# Designing a minibinder for a Paenibacillus rhodanese-like domain-containing protein

Target sequence: MFIWMIILAAIFLSQLRNQWPVKGLQYISAIELRKMKNSTTLKIIDVRDASDFYEDHCTDAINIYVGRLPFVWSNHIRDGDTIVLLGTDHRSINKSARILNKKAGIKSIYAAFYQNINDPKINKRIICS

Starting binder: SFAATMRQAIHIVFPDDDDYDDRMKGYEKVAEYNKRLANGEDLEEAQEKLIKEVLEVILEAFN

The two are predicted to dock like this:
């Protein structure tokens, strides 16, 4: 009985972690991203795995898989950079933002969804153009 | 069995390759728990401490 309570609590905490709001992270639309790109120099980081990035990505984006981000962020990110995270889901984006907040001290991060699969062509054109 | 259960709980919260560091922090707490039992610490007290320490590791990952 108590063993199952521990396992159920772990499942709950795992789900809660995936949904937990990230301080300073702001999700923006593809249109908002395009406007920002035209008016501000951005560091665009695609947190998908390398195979997805290789298949299709924004030209200006840098690929740093979320699993590597804790180890390599300092090679790509400097104080004062305006950071935009691209990913396919809240879980990976929120995790990337938490890592940057903890490791790099970055307090303001933007995010947008990037979908190149299963025919989301209009979203790709808006973000990457 | 308690140690095994706590290790499974840690894996459930930290399942991915990019969770490795946090997962290892949790496993270290389980190893310390096993050492405390081997040194004769009270079972219920050691279990309570392990639960608190693992929870702390998990909650740090929310930030």
């Amino acid at each position: 009985m108590f063993i199952w309570m521990i396992i159920l609590a772990a499942i709950f905490l795992s789900q809660l972690r995936n949904q937990w709001p990230v301080k300073g992270l702001q999700y923006i639309s593809a249109i908002e991203l395009r406007k920002m790109k035209n008016s501000t120099t951005l560091k665009i980081i695609d947190v998908r795995d390398a195979s997805d990035f290789y298949e299709d990505h924004c030209t200006d984006a840098i690929n740093i898989y979320v699993g590597r981000l804790p180890f390599v962020w300092s090679n790509h990110i400097r104080d004062g950079d305006t950071i935009v995270l691209l990913g396919t889901d809240h879980r990976s984006i929120n995790k990337s933002a938490r890592i940057l907040n903890k490791k790099a001290g970055i307090k303001s991060i933007y995010a947008a969804f990037y979908q190149n699969i299963n025919d989301p062509k209009i979203n790709k054109r808006i973000i990457c153009s | 069995s308690f140690a095994a259960t706590m290790r499974q709980a840690i894996h459930i919260v930290f399942p991915d390759d990019d969770d490795y560091d946090d997962r290892m922090k949790g496993y270290e707490k389980v190893a310390e728990y096993n050492k405390r039992l081997a040194n004769g610490e009270d079972l219920e007290e050691a279990q309570e401490k392990l639960i608190k320490e693992v929870l702390e590791v998990i909650l740090e990952a929310f930030n």

All structures and effects described here come from a predictive model, and real binding may differ.

## Round 1

How does the binder fare with Asp21Glu in helix 2 and Leu55Ser and Phe62Trp in helix 3?

Result: The calculation disfavors this set. Glu21 gains a salt bridge to target Lys103, and Trp62 keeps phenylalanine's contacts with target Leu16, Arg17 and Trp20. Ser55 loses a light touch on target Leu13. The cost may lie in helix 3, but no mutation is isolated.

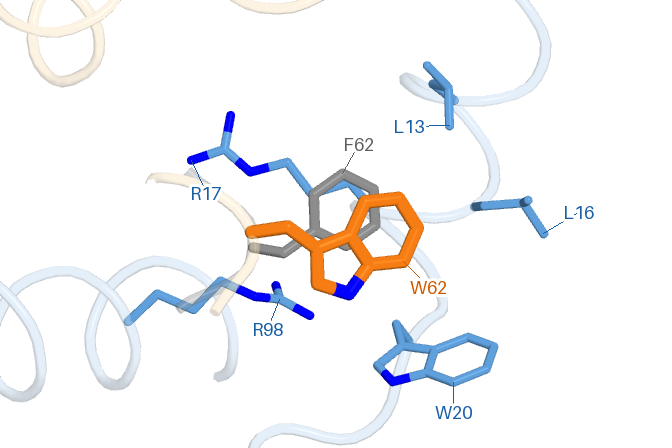
Phe62Trp near target Leu16, Arg17 and Trp20, with the old side chain gray, the new one orange and target residues blue. Each close-up shows one of several predicted models, with close polar atoms joined by dashes; the discussion ignores those that don't recur across predictions.

## Round 2

What does Ala9Ser do in helix 1?

Result: The predicted effect is neutral. Both small side chains only graze target Ile6, Ile7 and Ala10, so the added hydroxyl apparently matters little.

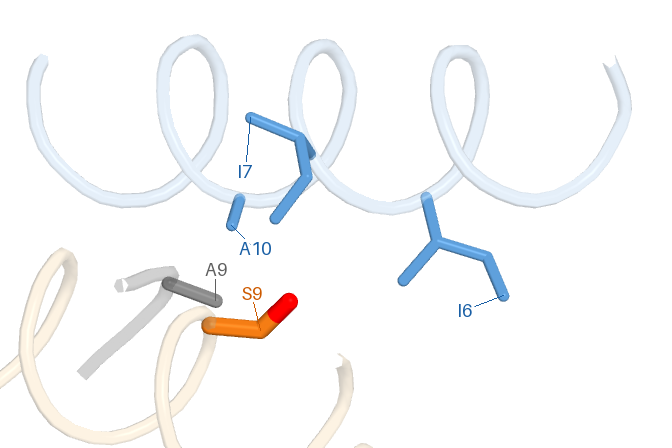
Ala9Ser beside target Ile6, Ile7 and Ala10.

## Round 3

What follows from Met6Tyr, Ile12Ser and Val13Trp in helix 1, with Phe14Asp in the adjoining loop?

Result: The variant underperforms badly in silico, with no reliable placement on the target. The original residues lie against target Ile6, Ile7, Ala10, Ile11 and Arg17. Polar replacements at 12 and 14 and extra bulk at 13 probably spoil this largely hydrophobic fit.

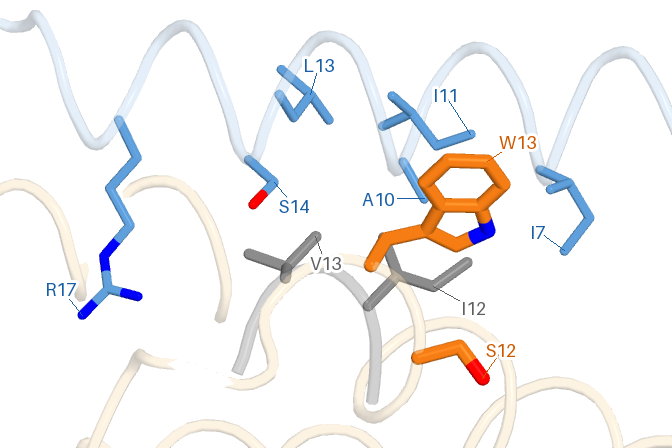
Val13Trp and Ile12Ser overlaid on the earlier pose, near target Ile7, Ala10, Ile11 and Arg17.

## Round 4

How do Asp18Glu and Gly26Ala in helix 2, Asp42Ser in a loop and Ile58Val in helix 3 perform?

Result: They are expected to enhance affinity, and all four enter the current lead. Asp18 touched target Val66 and Lys95; the longer Glu18 also reaches Gly67, Pro70 and Ile99 and forms a salt bridge with Lys95. Binder Asp17 now meets target Gly67, and binder Asp21 pairs with target Lys103. Positions 26 and 42 make no lasting contact, while Val58 loosens against target Leu13. Glu18 is a plausible but unproven source of the gain.

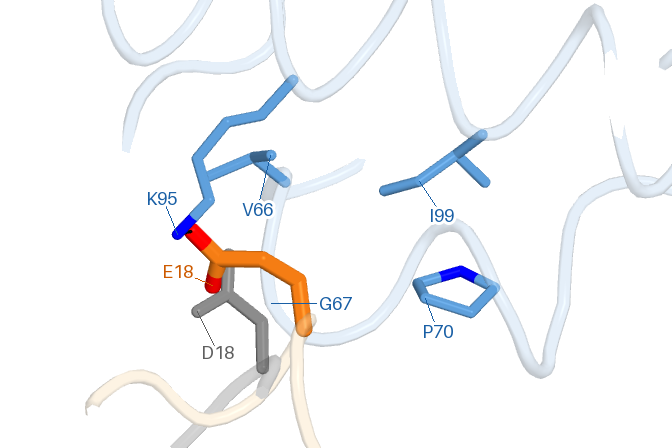
Asp18Glu among target Val66, Gly67, Pro70, Lys95 and Ile99.

## Round 5

What happens with Pro15Thr, Glu18Asp, Leu55Phe and Phe62Tyr?

Result: The predicted effect is strongly negative. Phe55 and Tyr62 gain contact with target Leu13, but Asp18 trades glutamate's broad contacts for a backbone hydrogen bond with target Lys102. In the binder's loop, Thr15 no longer brushes target Arg91 and Phe14 leaves target Arg17. Losses around this loop seem to outweigh the gains.

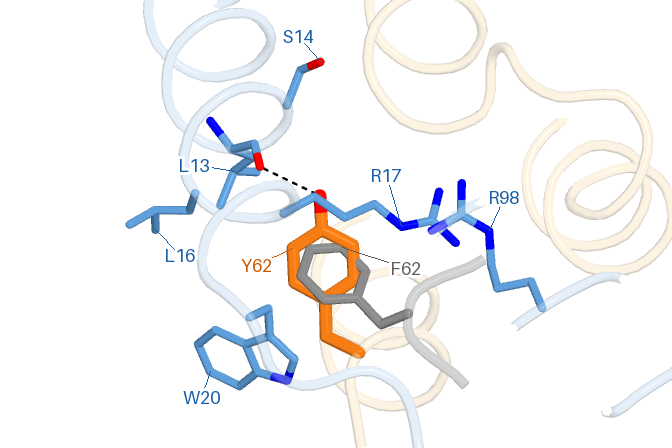
Phe62Tyr near target Leu13, Arg17 and Trp20.

## Round 6

What is the effect of Ala9Leu, Ile12Val, Val13Glu and Glu18Lys?

Result: The calculation heavily disfavors them and finds no dependable pose. Lys18 would face target Lys95 with a like charge, and Glu13 would bring charge to a nonpolar contact with target Ala10. Either could contribute.

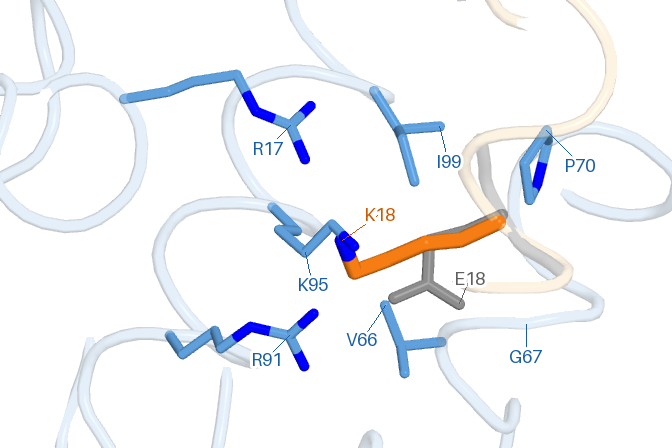
Glu18Lys overlaid on the earlier pose, near target Val66, Pro70 and Lys95.

## Round 7

How does Tyr20Ser in helix 2 compare with the current lead?

Result: It is expected to reduce affinity. Tyrosine rests against target Phe71, which serine no longer reaches, and binder Asp17 and Glu18 lose contacts around target Val66 and Gly67. The ring may steady this end of the helix.

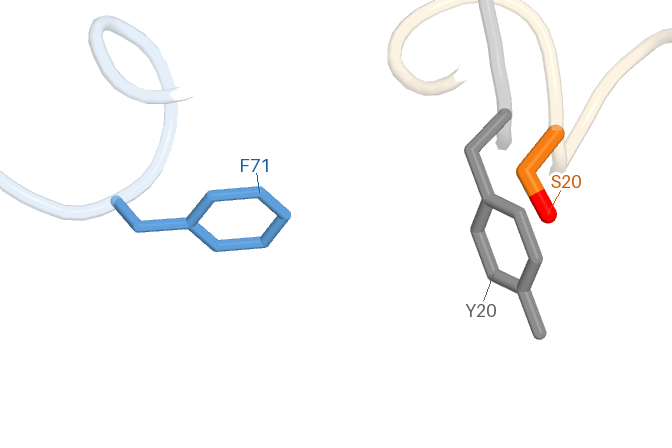
Tyr20Ser beside target Phe71.

## Round 8

What comes of Met6Ile, Asp16Gln, Ala61Thr and Phe62Trp?

Result: This combination underperforms in silico. Neutral Gln16, in the loop, gives up salt bridges to target Arg91 and Lys95, a likely cost. Ile6 preserves methionine's contact and Trp62 adds target Leu13. Thr61 gains a backbone hydrogen bond with target Arg17, but binder Val13 and Phe14 lose their hold on that arginine.

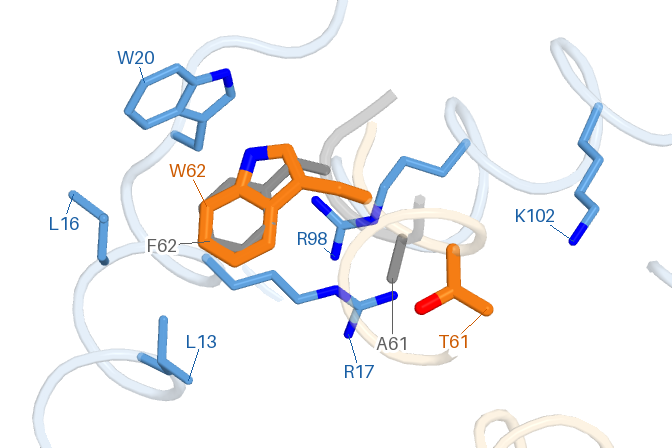
Phe62Trp and Ala61Thr near target Leu13, Leu16, Arg17 and Trp20.

## Round 9

How do Asp22Ser, Glu60His and Phe62Met fare?

Result: Their predicted effect is negative. Met62 retains phenylalanine's partners, but Ser22 and His60 both lose touch with target Lys102. Removing two acids near that lysine may weaken electrostatic attraction.

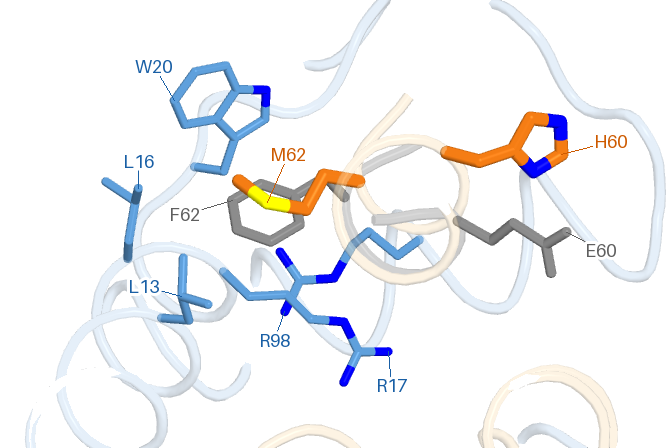
Phe62Met and Glu60His, with target Leu16, Arg17 and Trp20.

## Round 10

What does Phe14His do in the loop?

Result: A large reduction in affinity is expected. Histidine hydrogen-bonds to target Arg17, where phenylalanine lay against it, and binder Asp17 and Glu18 leave target Gly67. A nonpolar ring seems to suit the arginine better, perhaps through cation–π attraction.

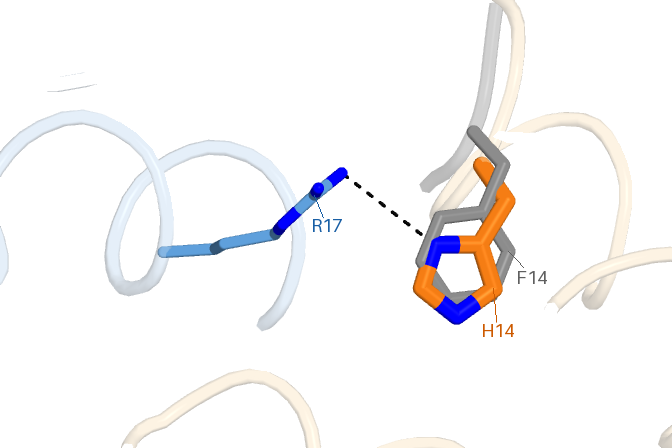
Phe14His beside target Arg17.

## Round 11

What follows from Ile12Met, Val13Ala, Asp16Asn and Glu18Ala?

Result: The variant falls far behind in silico, and its binding pose is uncertain. It removes two acids that paired with target Arg91 and Lys95 and reshapes the hydrophobic contact around target Ala10. These possible costs cannot be separated.

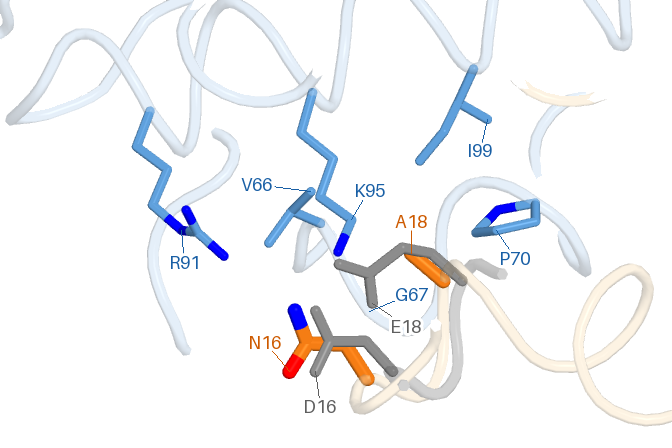
Glu18Ala and Asp16Asn near target Val66, Arg91 and Lys95.

## Round 12

How does Pro15Glu in the loop perform?

Result: It is strongly disfavored by the calculation. Both residues merely brush target Arg91, so direct contact explains little. Binder Phe14, Asp17 and Glu18 each lose a contact, suggesting that rigid proline positions its neighbors.

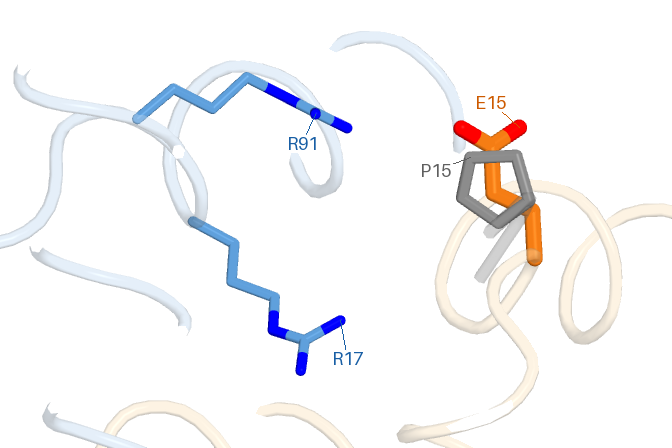
Pro15Glu near target Arg17 and Arg91.

## Round 13

What is the effect of Phe14Met?

Result: The mutation underperforms in silico. Methionine only skims target Arg17, and new contacts by binder Val13 and Asp16 come with losses at Asp17 and Glu18. Together with histidine's larger penalty, this suggests that position 14 needs both a ring and nonpolar character.

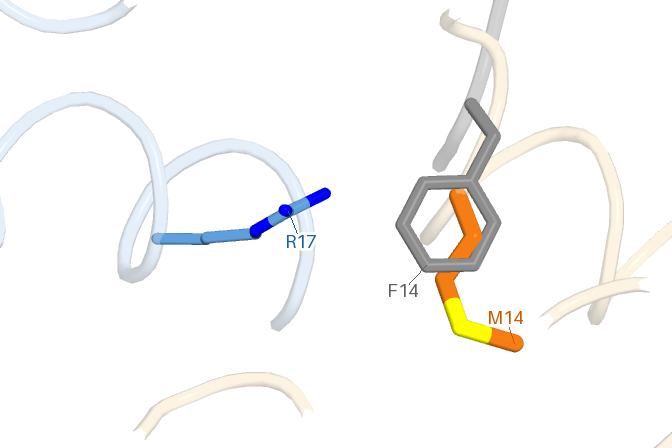
Phe14Met beside target Arg17.

## Round 14

What happens with Glu18Ile, Asp19Leu, Phe62Ile and the terminal Asn63Gln?

Result: The predicted effect is severely negative, and no trustworthy pose emerges. Hydrophobic residues at 18 and 19 cannot reproduce the salt bridges to target Lys95 and Arg17, a plausible cause alongside the lost ring at 62.

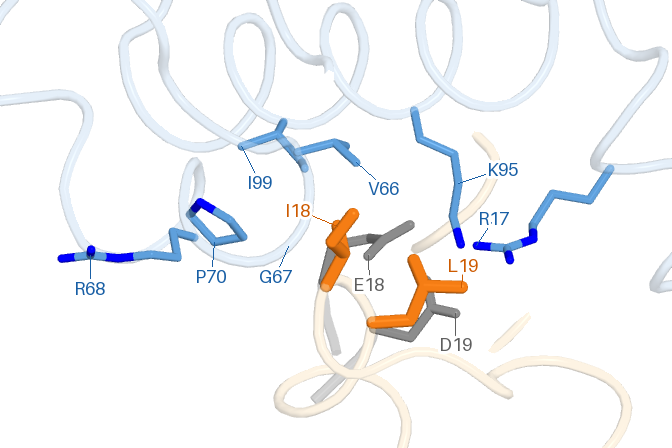
Glu18Ile and Asp19Leu overlaid on the earlier pose, near target Arg17, Val66 and Lys95.

## Round 15

How do Thr5Ile, Met6Ile, Glu18Asp and Asp21Glu compare with the current lead?

Result: The calculation disfavors them. Ile5 loses target Ile7, and Glu21 makes no lasting contact here. Asp18 only grazes target Lys95 and Ile99, while binder Asp19 loses its bridge to Lys95. As in round 5, aspartate appears too short at 18.

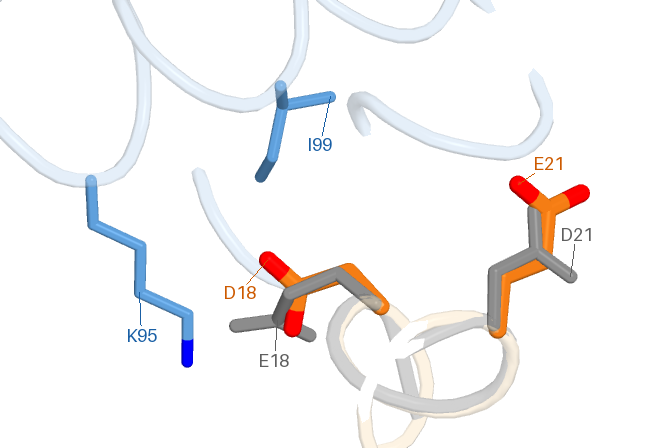
Glu18Asp and Asp21Glu, with the old binder overlaid on the new pose, and target Lys95 and Ile99.

## Round 16

What comes of Phe2Leu in helix 1, Asp22Tyr in helix 2 and Glu60Asp in helix 3?

Result: The trio outperforms in silico and is carried into the current lead. Tyr22 turns a faint contact with target Lys102 into a hydrogen bond, and Asp60 adds a salt bridge to that lysine while keeping the backbone hydrogen bond. This probably outweighs the weaker packing of binder Leu2 and Met6 against target Ile6.

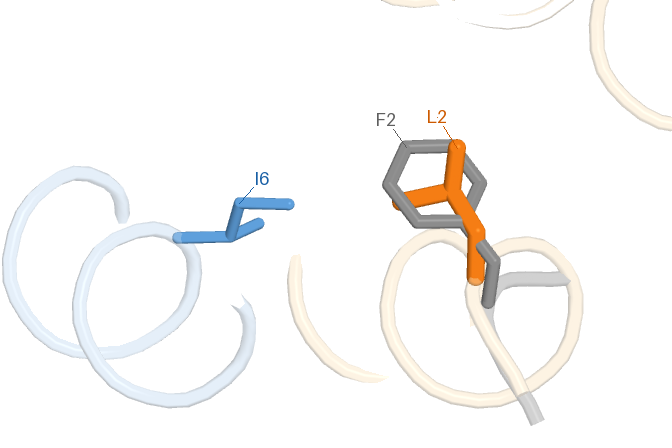
Phe2Leu beside target Ile6.

## Round 17

How do Glu18Asp, Tyr20His, Leu55Phe and Phe62His fare?

Result: They are expected to reduce affinity sharply, and the model cannot place the binder with confidence. Glu18 is shortened again, and polar histidines replace the rings that met target Phe71 and Trp20. Several contacts may weaken at once.

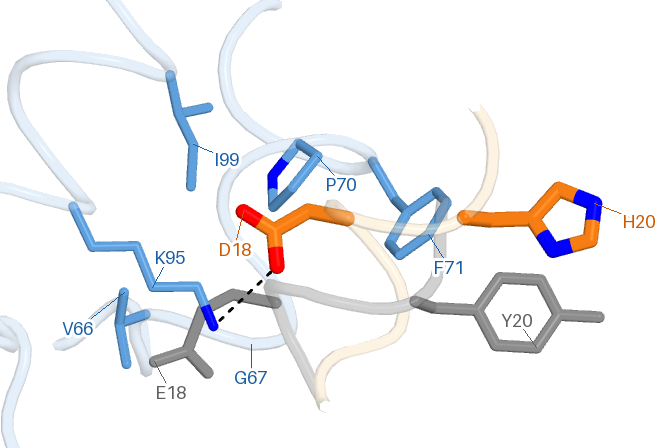
Glu18Asp and Tyr20His near target Val66, Phe71 and Lys95.

## Round 18

What does Asp21Glu do on its own?

Result: The calculation favors it, and it joins the current lead. The longer side chain keeps the salt bridge to target Lys103 and also reaches target Phe71. Binder Asp17 gains a hydrogen bond to target Tyr65, although contacts with target Gly67 and Ile99 lapse. The setbacks in rounds 1 and 15 may therefore reflect the accompanying mutations or the different background.

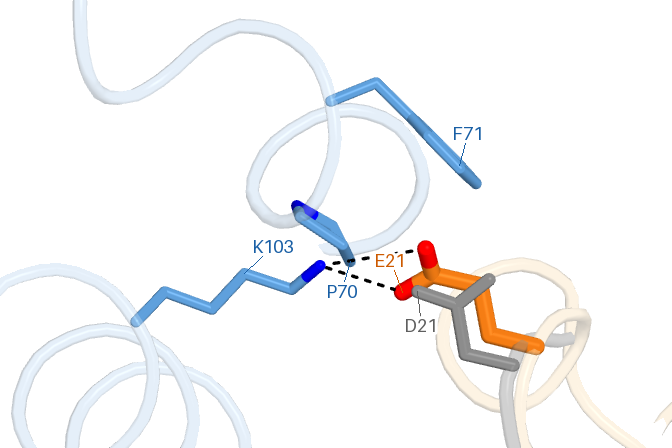
Asp21Glu near target Pro70, Phe71 and Lys103.

## What this target wants

The best design combines the mutations of rounds 4, 16 and 18. It far outperforms the start in silico, with a confidently predicted interface.

Final binder: SLAATMRQAIHIVFPDDEDYEYRMKAYEKVAEYNKRLANGESLEEAQEKLIKEVLEVVLDAFN

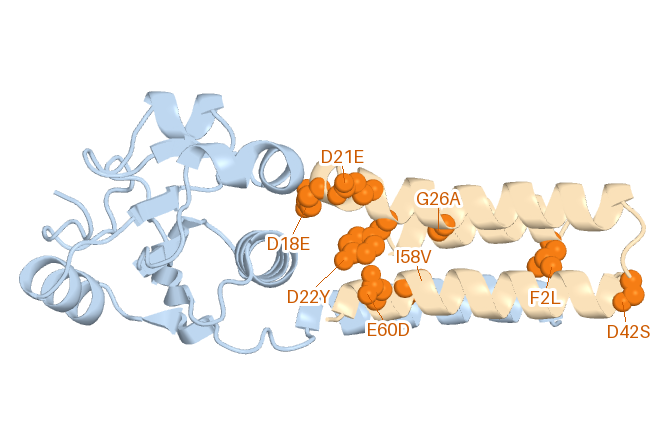
The final complex, with the target pale blue, the binder pale orange and side chains differing from the start as orange spheres.

The predictions favor hydrophobic packing along the target's N-terminal helix. Binder Thr5, Met6, Ile12 and Val13 cover the stretch from target Ile3 to Ile11, while binder Val58 and Phe62 meet target Leu13, Leu16, Arg17 and Trp20. No variant replacing Phe62 comes out ahead, though all carry other mutations.

They also favor acids facing the target's basic residues: Asp16 for Arg91 and Lys95, Glu18 for Lys95, Asp19 for Arg17 and Lys95, Glu21 for Lys103, and Asp60 for Lys102. Glutamate's reach appears useful at 18 and 21.

Single mutations support keeping binder Phe14, Pro15 and Tyr20, while position 9 tolerates serine. Combined mutations suggest, less certainly, avoiding polar residues at 12 and 13, shortening Glu18, or removing the charges at 16, 18 and 19.